Side-chain substitutions in a minibinder directed at RecX

The target was the regulatory protein RecX from Aquificota: MDSNVKKYAYKLLSRRDYFKEELRNKLLRKGFEEEKVDEVIKHLENQGLLNDEKLKERYKEIYINKGKSFAKLKNSLFRKGITEIDLSEEEELKSALNLLKKSFKKEKTFENMVKFLKNRGFRYSVIKKAIEITLKEEE

The starting design was a 92-residue minibinder: RLNRRERRLFRELLEALLRIYFKKNGIEDNTDEILSKFEEVLEIEEENDDDDDDDDEFDELEEKILKGVPDDVIEAFYRFMILIRHYFRARQ

Predicted starting complex, target first:
Amino acid sequence: MDSNVKKYAYKLLSRRDYFKEELRNKLLRKGFEEEKVDEVIKHLENQGLLNDEKLKERYKEIYINKGKSFAKLKNSLFRKGITEIDLSEEEELKSALNLLKKSFKKEKTFENMVKFLKNRGFRYSVIKKAIEITLKEEE
Amino acid sequence: RLNRRERRLFRELLEALLRIYFKKNGIEDNTDEILSKFEEVLEIEEENDDDDDDDDEFDELEEKILKGVPDDVIEAFYRFMILIRHYFRARQ
């Protein structure tokens, strides 16, 4: 039983990284006993194979590169059991600029860009800065 | 994830580890067969690029592919994959 829980946990981790609570819940749903699951989670953490803080930073990096807002990051990680996550305005600005470069196709006016970024959940201070920078580059 | 050079290195290292493992443990050396099975598993994971919730569907296929492979060898394969992924990520 313990070797089966550990083997299945390694299988899941071989496919991608997990948050501790996320992996714990997946193992419980598979039918493994709670006490044995908690033992494996602690073991994996001690080996450095589970590290929620490191994984949070990885998700921030991914979301910035994809041009996603803080609201989307927060919602995604909430579903994985993470309630403490922050994306600074400077980090979200990077994300907004990436999104405008990759995906914004309409005429570059304040109105069009405000709608585009607001609909995607970006904070107003970030929207204003992203537009200012983008319009300055058009000159 | 892994570029072509990194995947080739991964496979060469895995082969060497399997041969050492079988020799050290006195187990019949089925490295070529087992490596072929692991390569097949890697192909299904590549097709499933999404980080999301399809694990149960792929568990069934993976179990069919790995039928007959000793549990210790399968666990070593998983641990090796995890280590390689984290190693190359840290060099980013």
């Amino acid at each position: 039983m313990d070797s089966n829980v550990k083997k299945y946990a390694y299988k899941l981790l071989s496919r991608r990284d997990y948050f501790k609570e996320e992996l714990r819940n997946k193992l419980l749903r598979k039918g493994f006993e709670e006490e044995k699951v908690d033992e494996v989670i602690k073991h994996l953490e001690n080996q450095g194979l589970l590290n929620d803080e490191k994984l949070k930073e990885r998700y921030k990096e991914i979301y910035i590169n994809k041009g996603k807002s803080f609201a989307k990051l927060k919602n995604s990680l909430f579903r994985k059991g993470i309630t403490e996550i922050d994306l600074s305005e400077e980090e979200e600005l990077k994300s907004a600029l990436n999104l405008l470069k990759k995906s914004f196709k309409k005429e570059k006016t304040f109105e069009n860009m405000v709608k585009f970024l607001k609909n995607r959940g970006f904070r107003y201070s970030v929207i204003k800065k992203a537009i200012e920078i983008t319009l300055k580059e058009e000159e | 994830r892994l570029n072509r050079r990194e995947r080739r290195l991964f496979r060469e290292l895995l082969e060497a580890l399997l041969r050492i493992y079988f020799k050290k443990n006195g187990i019949e050396d089925n490295t070529d067969e087992i490596l072929s099975k692991f390569e097949e598993v890697l192909e299904i994971e590549e097709e499933n690029d999404d980080d999301d919730d399809d694990d149960d569907e792929f568990d069934e296929l993976e179990e069919k592919i790995l039928k007959g492979v000793p549990d210790d060898v399968i666990e070593a394969f998983y641990r090796f994959m995890i280590l390689i992924r984290h190693y190359f990520r840290a060099r980013q």

The site was largely helical and rich in positive charge. Acidic residues on the binder's third helix faced the target's Lys11, Arg15, Lys26 and Lys30. Its fourth helix lay along the target's Lys7, Tyr10, Leu13 and Ser14 and reached a loop bearing Arg16 and Asp17. All structures and binding outcomes described here were computed, not measured. Each variant was made from the best design so far, the incumbent, and compared with it.

The Phe58Leu variant was predicted to bind more tightly than the starting design. In the binder's third helix, phenylalanine had only grazed the target's Arg15, whereas leucine packed against it, perhaps fitting the arginine's aliphatic stem better than a rigid ring. The binder's Glu45 and Asp52 also gained salt bridges to the target's Arg15 and Arg16, respectively. This variant became the incumbent.

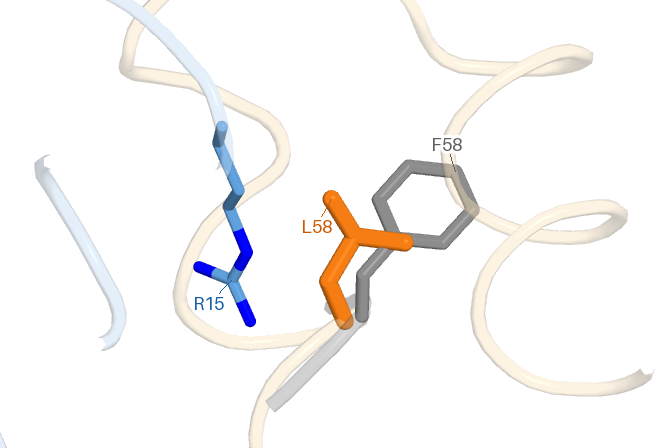
Phe58Leu beside the target's Arg15, with the old side chain gray, the new one orange and the target's residues blue. Only one of the repeated predictions is pictured each time, with dashes for its possible hydrogen bonds; the text goes by what most predictions agree on, which may be fewer bonds.

In the Asp59Asn/Ile74Lys/Arg89Tyr variant, the predicted interaction was greatly weakened. No reliable binding arrangement emerged. Asp59 had formed salt bridges with the target's Lys11, Arg15 and Lys30 and a hydrogen bond with Tyr8, so removing its charge was a plausible cause. However, the variant also put a lysine near the target's Lys7 and removed Arg89, the partner of the target's Asp17.

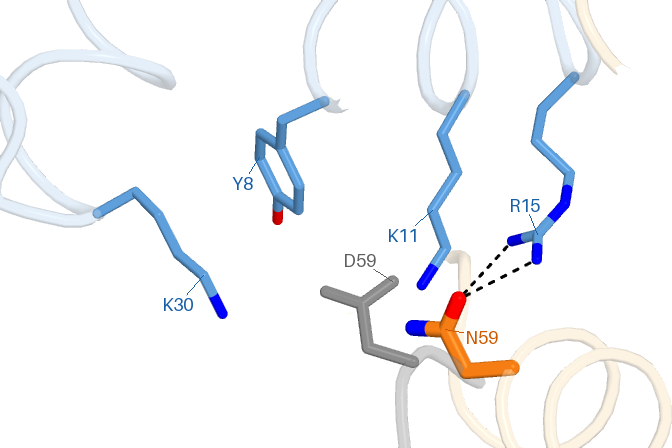
Asp59Asn with the target's Tyr8, Lys11, Arg15 and Lys30.

Glu62Asp/Arg79Met/Arg89Ser amounted to a predicted setback. The shorter acid at 62 still paired with the target's Arg15, and Met79 packed against Tyr10 and Leu49. Ser89, however, could not replace the salt bridge to the target's Asp17. That loss may have mattered, although it was not tested alone.

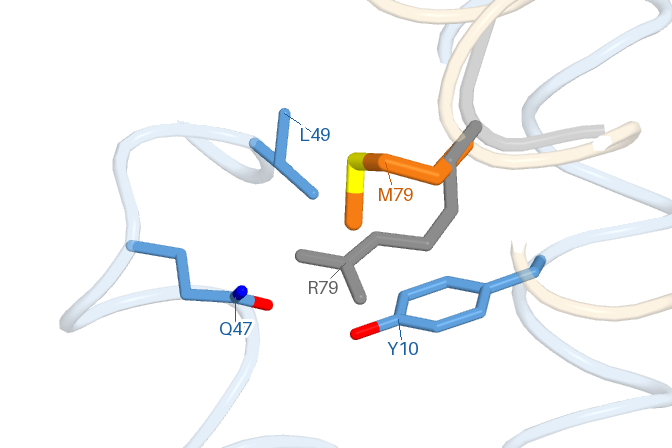
Arg79Met with the target's Tyr10, Gln47 and Leu49.

Where Lys24Arg/Leu42Ile/Ile82Val was introduced, computed affinity was essentially preserved. Positions 24 and 42 had no lasting contact with the target before or after. On the fourth helix, Val82 kept isoleucine's packing against the target's Tyr10, Leu13 and Ser14 and added Leu49, suggesting that either branched side chain suited this patch. The incumbent was retained.

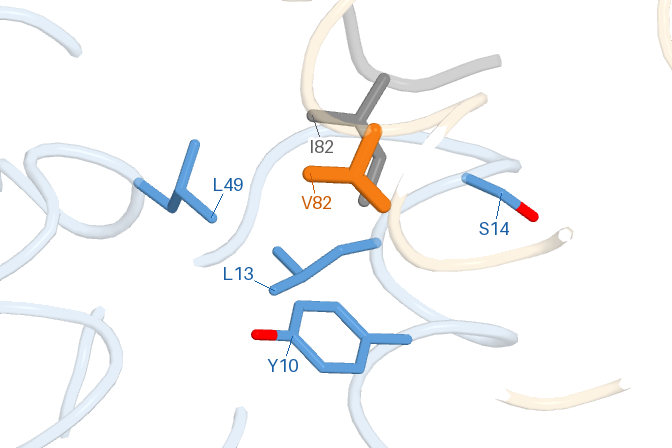
Ile82Val with the target's Tyr10, Leu13, Ser14 and Leu49.

In the Asp71Phe/Glu75Asp/Tyr78Phe variant, the binder's modelled hold was far weaker. All three substitutions lay on the fourth helix. Phe71 gave up the salt bridge to the target's Lys7, Asp75 lost glutamate's contacts with Lys6 and Tyr10, and Phe78 no longer packed on Tyr10. Their separate contributions could not be resolved.

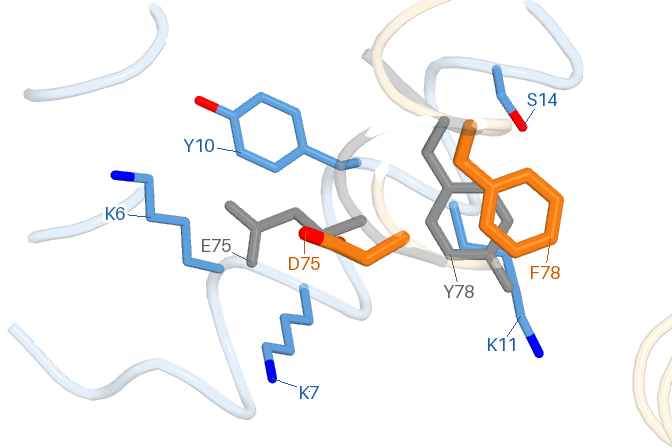
Tyr78Phe and Glu75Asp with the target's Lys6, Lys7, Tyr10, Lys11 and Ser14.

The Asp52Glu variant was predicted to bind about as well as the incumbent. This loop residue traded salt bridges with the target's Arg16 and Lys26 for one with Lys80, while packing against Arg16 and remaining near the like-charged Glu22. The exchange apparently balanced out.

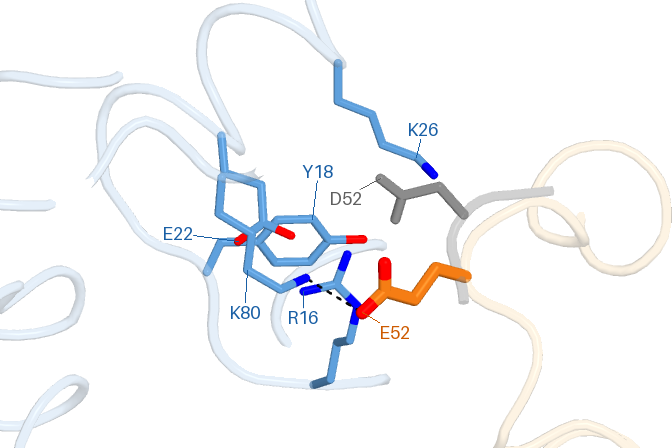
Asp52Glu with the target's Arg16, Tyr18, Glu22, Lys26 and Lys80.

In the Leu58Gln variant, the computed interaction was preserved. Glutamine packed against the target's Arg15 as leucine had, although the binder's Glu45 lost its salt bridge to that arginine. Size and flexibility seemed to matter more here than strict hydrophobicity. Leucine stayed.

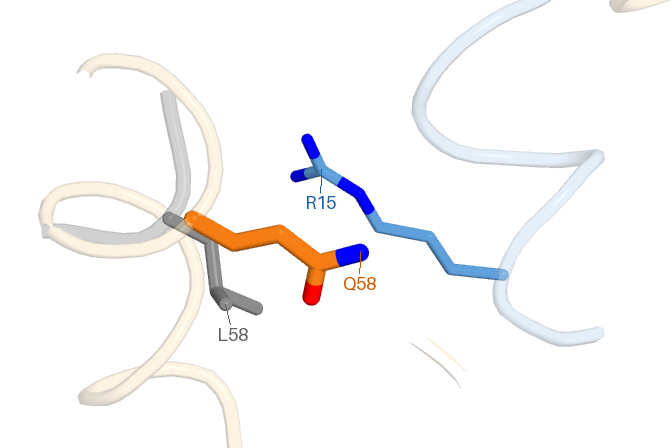
Leu58Gln beside the target's Arg15.

The predicted result of Tyr78Leu was a large setback. Leucine still touched the target's Tyr10, Lys11 and Ser14, so the identity of its neighbours did not explain the decline. The broad tyrosine ring may have filled this space better and supported nearby contacts, since the binder's Asp59 lost its salt bridge to the target's Lys11.

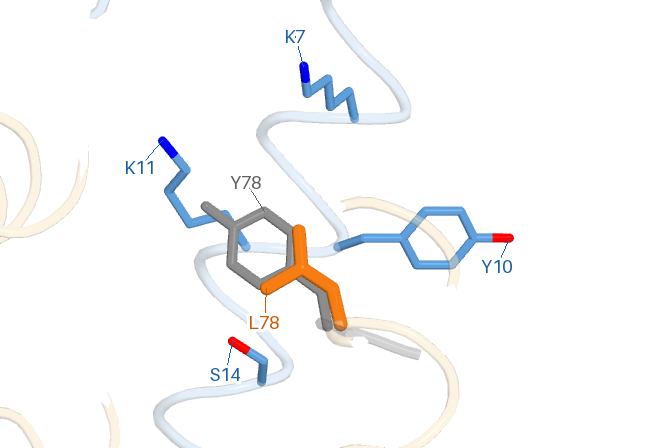
Tyr78Leu with the target's Lys7, Tyr10, Lys11 and Ser14.

With Asp59Gly/Glu62Ile/Glu75Tyr, predicted affinity slipped. Gly59 and Ile62 made no persistent contact where two acids had engaged the target's basic cluster, and the binder shifted position. Tyr75 hydrogen-bonded to the target's Ser3 and packed against Lys6, Lys7 and Tyr10, but this apparently did not compensate.

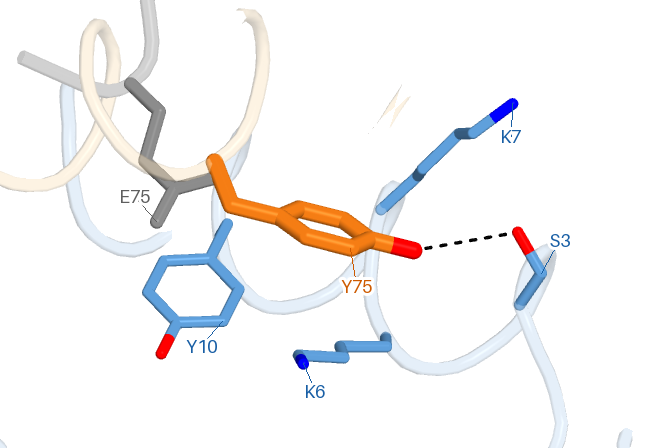
Glu75Tyr with the target's Ser3, Lys6, Lys7 and Tyr10, the old binder superimposed on the new pose.

In the Glu62Trp/Tyr78Asp variant, the binder's expected hold was much weaker. The complex could not be modelled with confidence. A bulky ring had replaced an acid paired with the target's Arg15, and a small charged group had replaced the ring lying against Tyr10, Lys11 and Ser14. Either could have been disruptive.

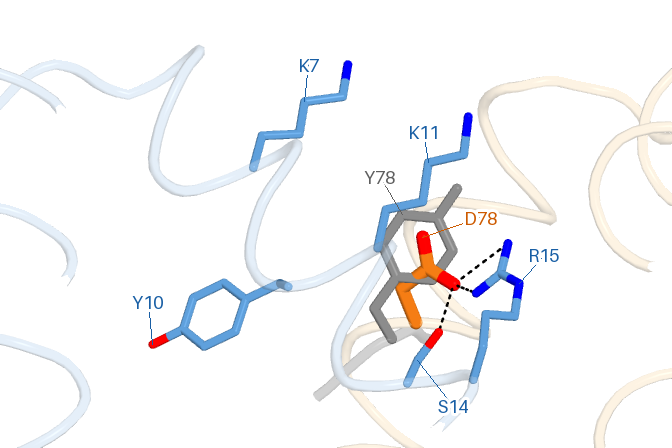
Tyr78Asp with the target's Lys7, Tyr10, Lys11, Ser14 and Arg15.

The Glu62Leu variant was predicted to bind more weakly than the incumbent. Leucine lost the salt bridge to the target's Arg15 and found no steady partner. The binder shifted, and its Asp52 parted from the target's Arg16 and Lys26. This single substitution suggested that the acid at 62 helped fix the binder in place.

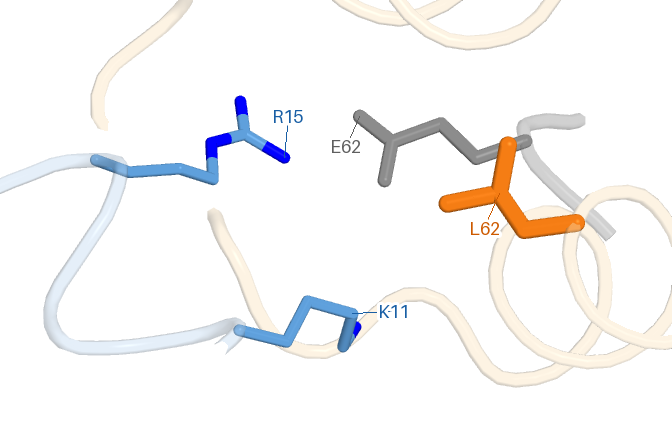
Glu62Leu with the target's Lys11 and Arg15.

In the Asp52Ile variant, the modelled interaction was essentially unchanged. Isoleucine abandoned the salt bridges to the target's Arg16 and Lys26, but the binder's neighbouring Asp53 took over the pairing with Lys26. In so acidic a loop, one carboxylate could apparently stand in for another. Asp52 was kept.

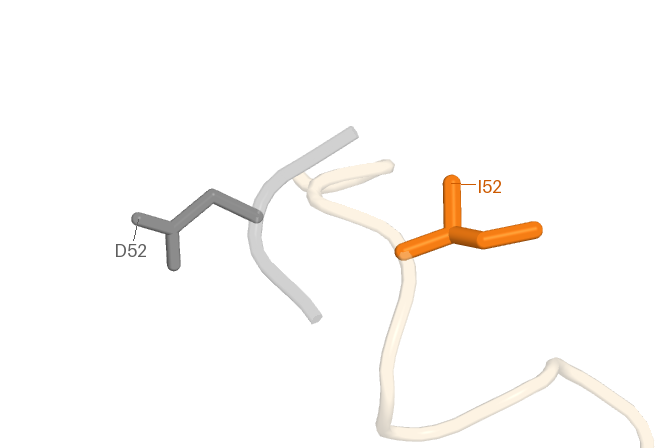
Asp52Ile, with the old binder superimposed on the new pose and no target residue near enough to be drawn.

Glu45Gln/Asp51Asn/Glu75Val was a predicted improvement. On the second helix, Gln45 exchanged a salt bridge to the target's Arg15 for a hydrogen bond to Ser14, while still packing on the arginine. Val75 gave up a salt bridge to the target's Lys6 but packed against Lys7 as well as Tyr10. Position 51 remained out of steady contact. No single substitution could be credited, and all three passed into the new incumbent.

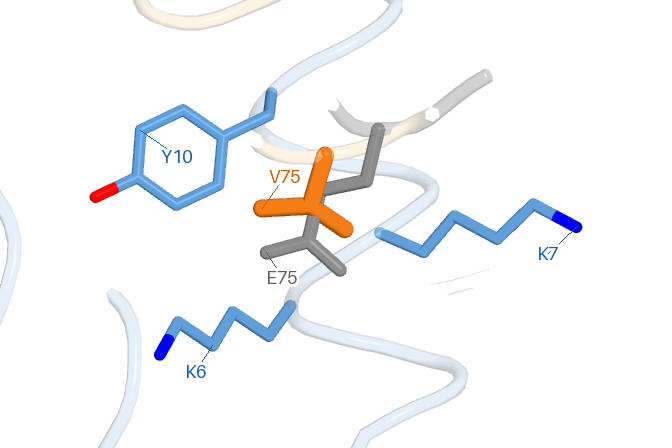
Glu75Val with the target's Lys6, Lys7 and Tyr10.

Where Gln45Asp was made, computed affinity fell. Aspartate lost the hydrogen bond to the target's Ser14 and scarcely reached Arg15. A negative charge beside an arginine was not enough, probably because the side chain was too short.

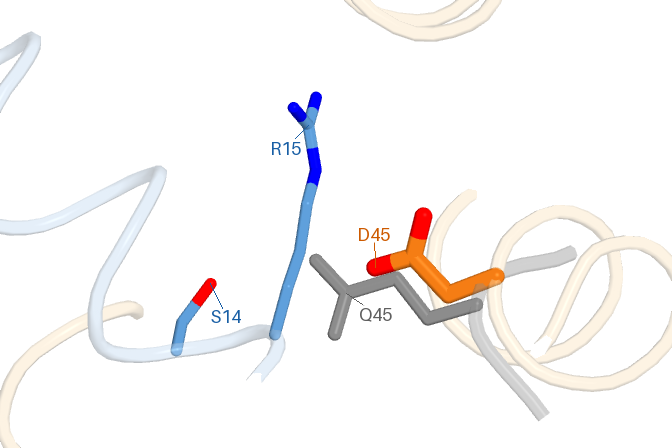
Gln45Asp with the target's Ser14 and Arg15.

In the Leu58Tyr/Arg79Met variant, the binder's predicted hold was weaker. Tyr58 only brushed the target's Arg15, as the original phenylalanine had. Met79 kept the packing on the target's Tyr10 but lost the hydrogen bond that Arg79 made to Gln47 in the incumbent. Both losses may have contributed.

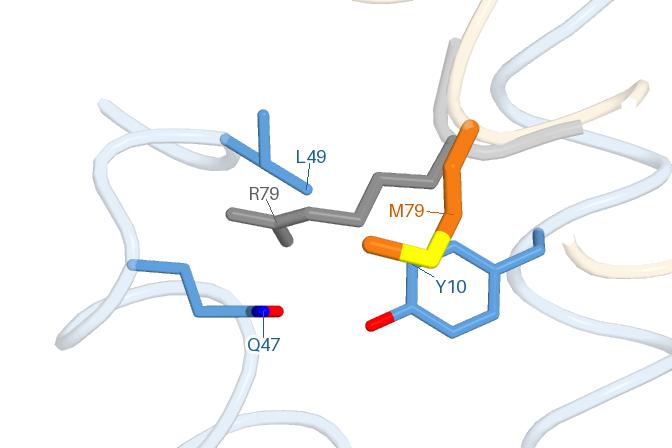
Arg79Met with the target's Tyr10, Gln47 and Leu49.

The Asp50Gly/Ile84Ala variant was predicted to bind more tightly than the incumbent. In the loop, Gly50 came into marginal contact with the target's Arg15 and Arg16, while position 84 on the fourth helix had no steady partner before or after. The binder's Glu62 regained packing against the target's Lys11. Added loop flexibility may have helped, but the contacts offered little explanation. Both substitutions were carried forward.

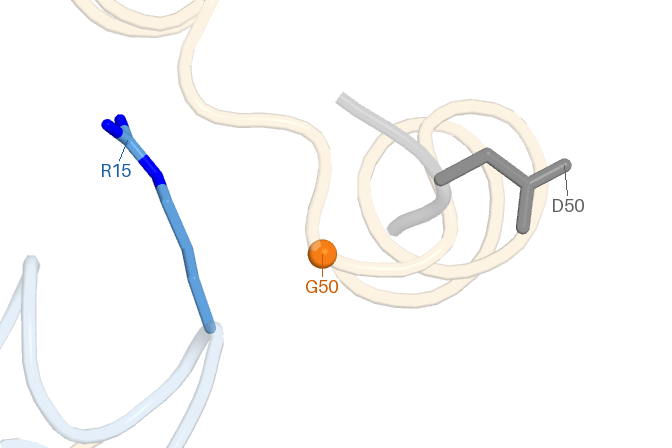
Asp50Gly near the target's Arg15, with the old binder superimposed on the new pose.

In the His86Leu variant, the predicted interaction was preserved. Leucine gave up a hydrogen bond to the target's Asp17 and made only glancing contact with Asp17, Gly48 and Leu49. The bond may have been dispensable because the binder's Arg85 and Arg89 also served that aspartate. Histidine was retained.

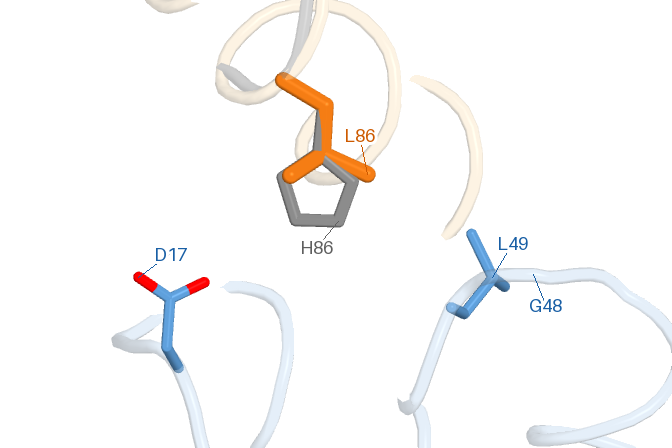
His86Leu with the target's Asp17, Gly48 and Leu49.

The best design overall carried Glu45Gln/Asp50Gly/Asp51Asn/Phe58Leu/Glu75Val/Ile84Ala. It had a confidently modelled interface and was predicted to bind far better than the starting design. Its sequence was: RLNRRERRLFRELLEALLRIYFKKNGIEDNTDEILSKFEEVLEIQEENDGNDDDDDELDELEEKILKGVPDDVIVAFYRFMILARHYFRARQ

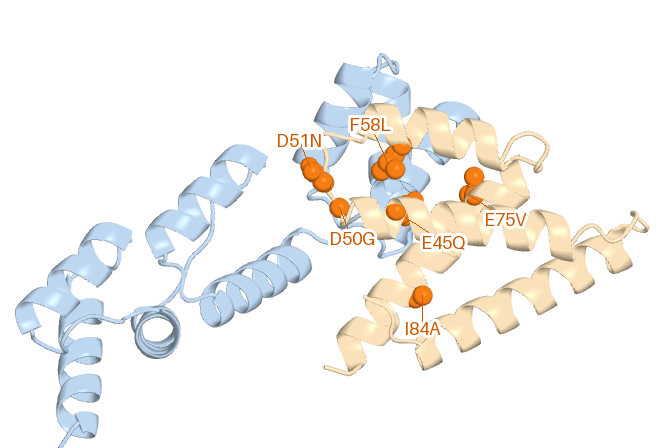
The final complex, with the target pale blue, the binder pale orange and the side chains that differ from the start shown as orange spheres.

The predictions favored a binder that met the target's basic cluster with well-placed acids. Glu62 had the most direct support, with Asp59 implicated by combined substitutions and Asp55 bridging the target's Arg15 and Lys26. Around the target's Arg15, the preferred side chains were leucine or glutamine at 58 and glutamine at 45.

On the fourth helix, the predictions favored tyrosine at 78 and accepted small branched residues at 75 and 82 against the target's Tyr10. The best design also kept Asp71 opposite the target's Lys7, Arg79 opposite Gln47, and Arg85 and Arg89 opposite Asp17, although none was tested alone. Positions 52 and 86 were tolerant. The choices to avoid were replacing Tyr78, putting a hydrophobic residue at 62, shortening 45 to aspartate and, less certainly, removing the charge at 59 or placing an aromatic ring at 58.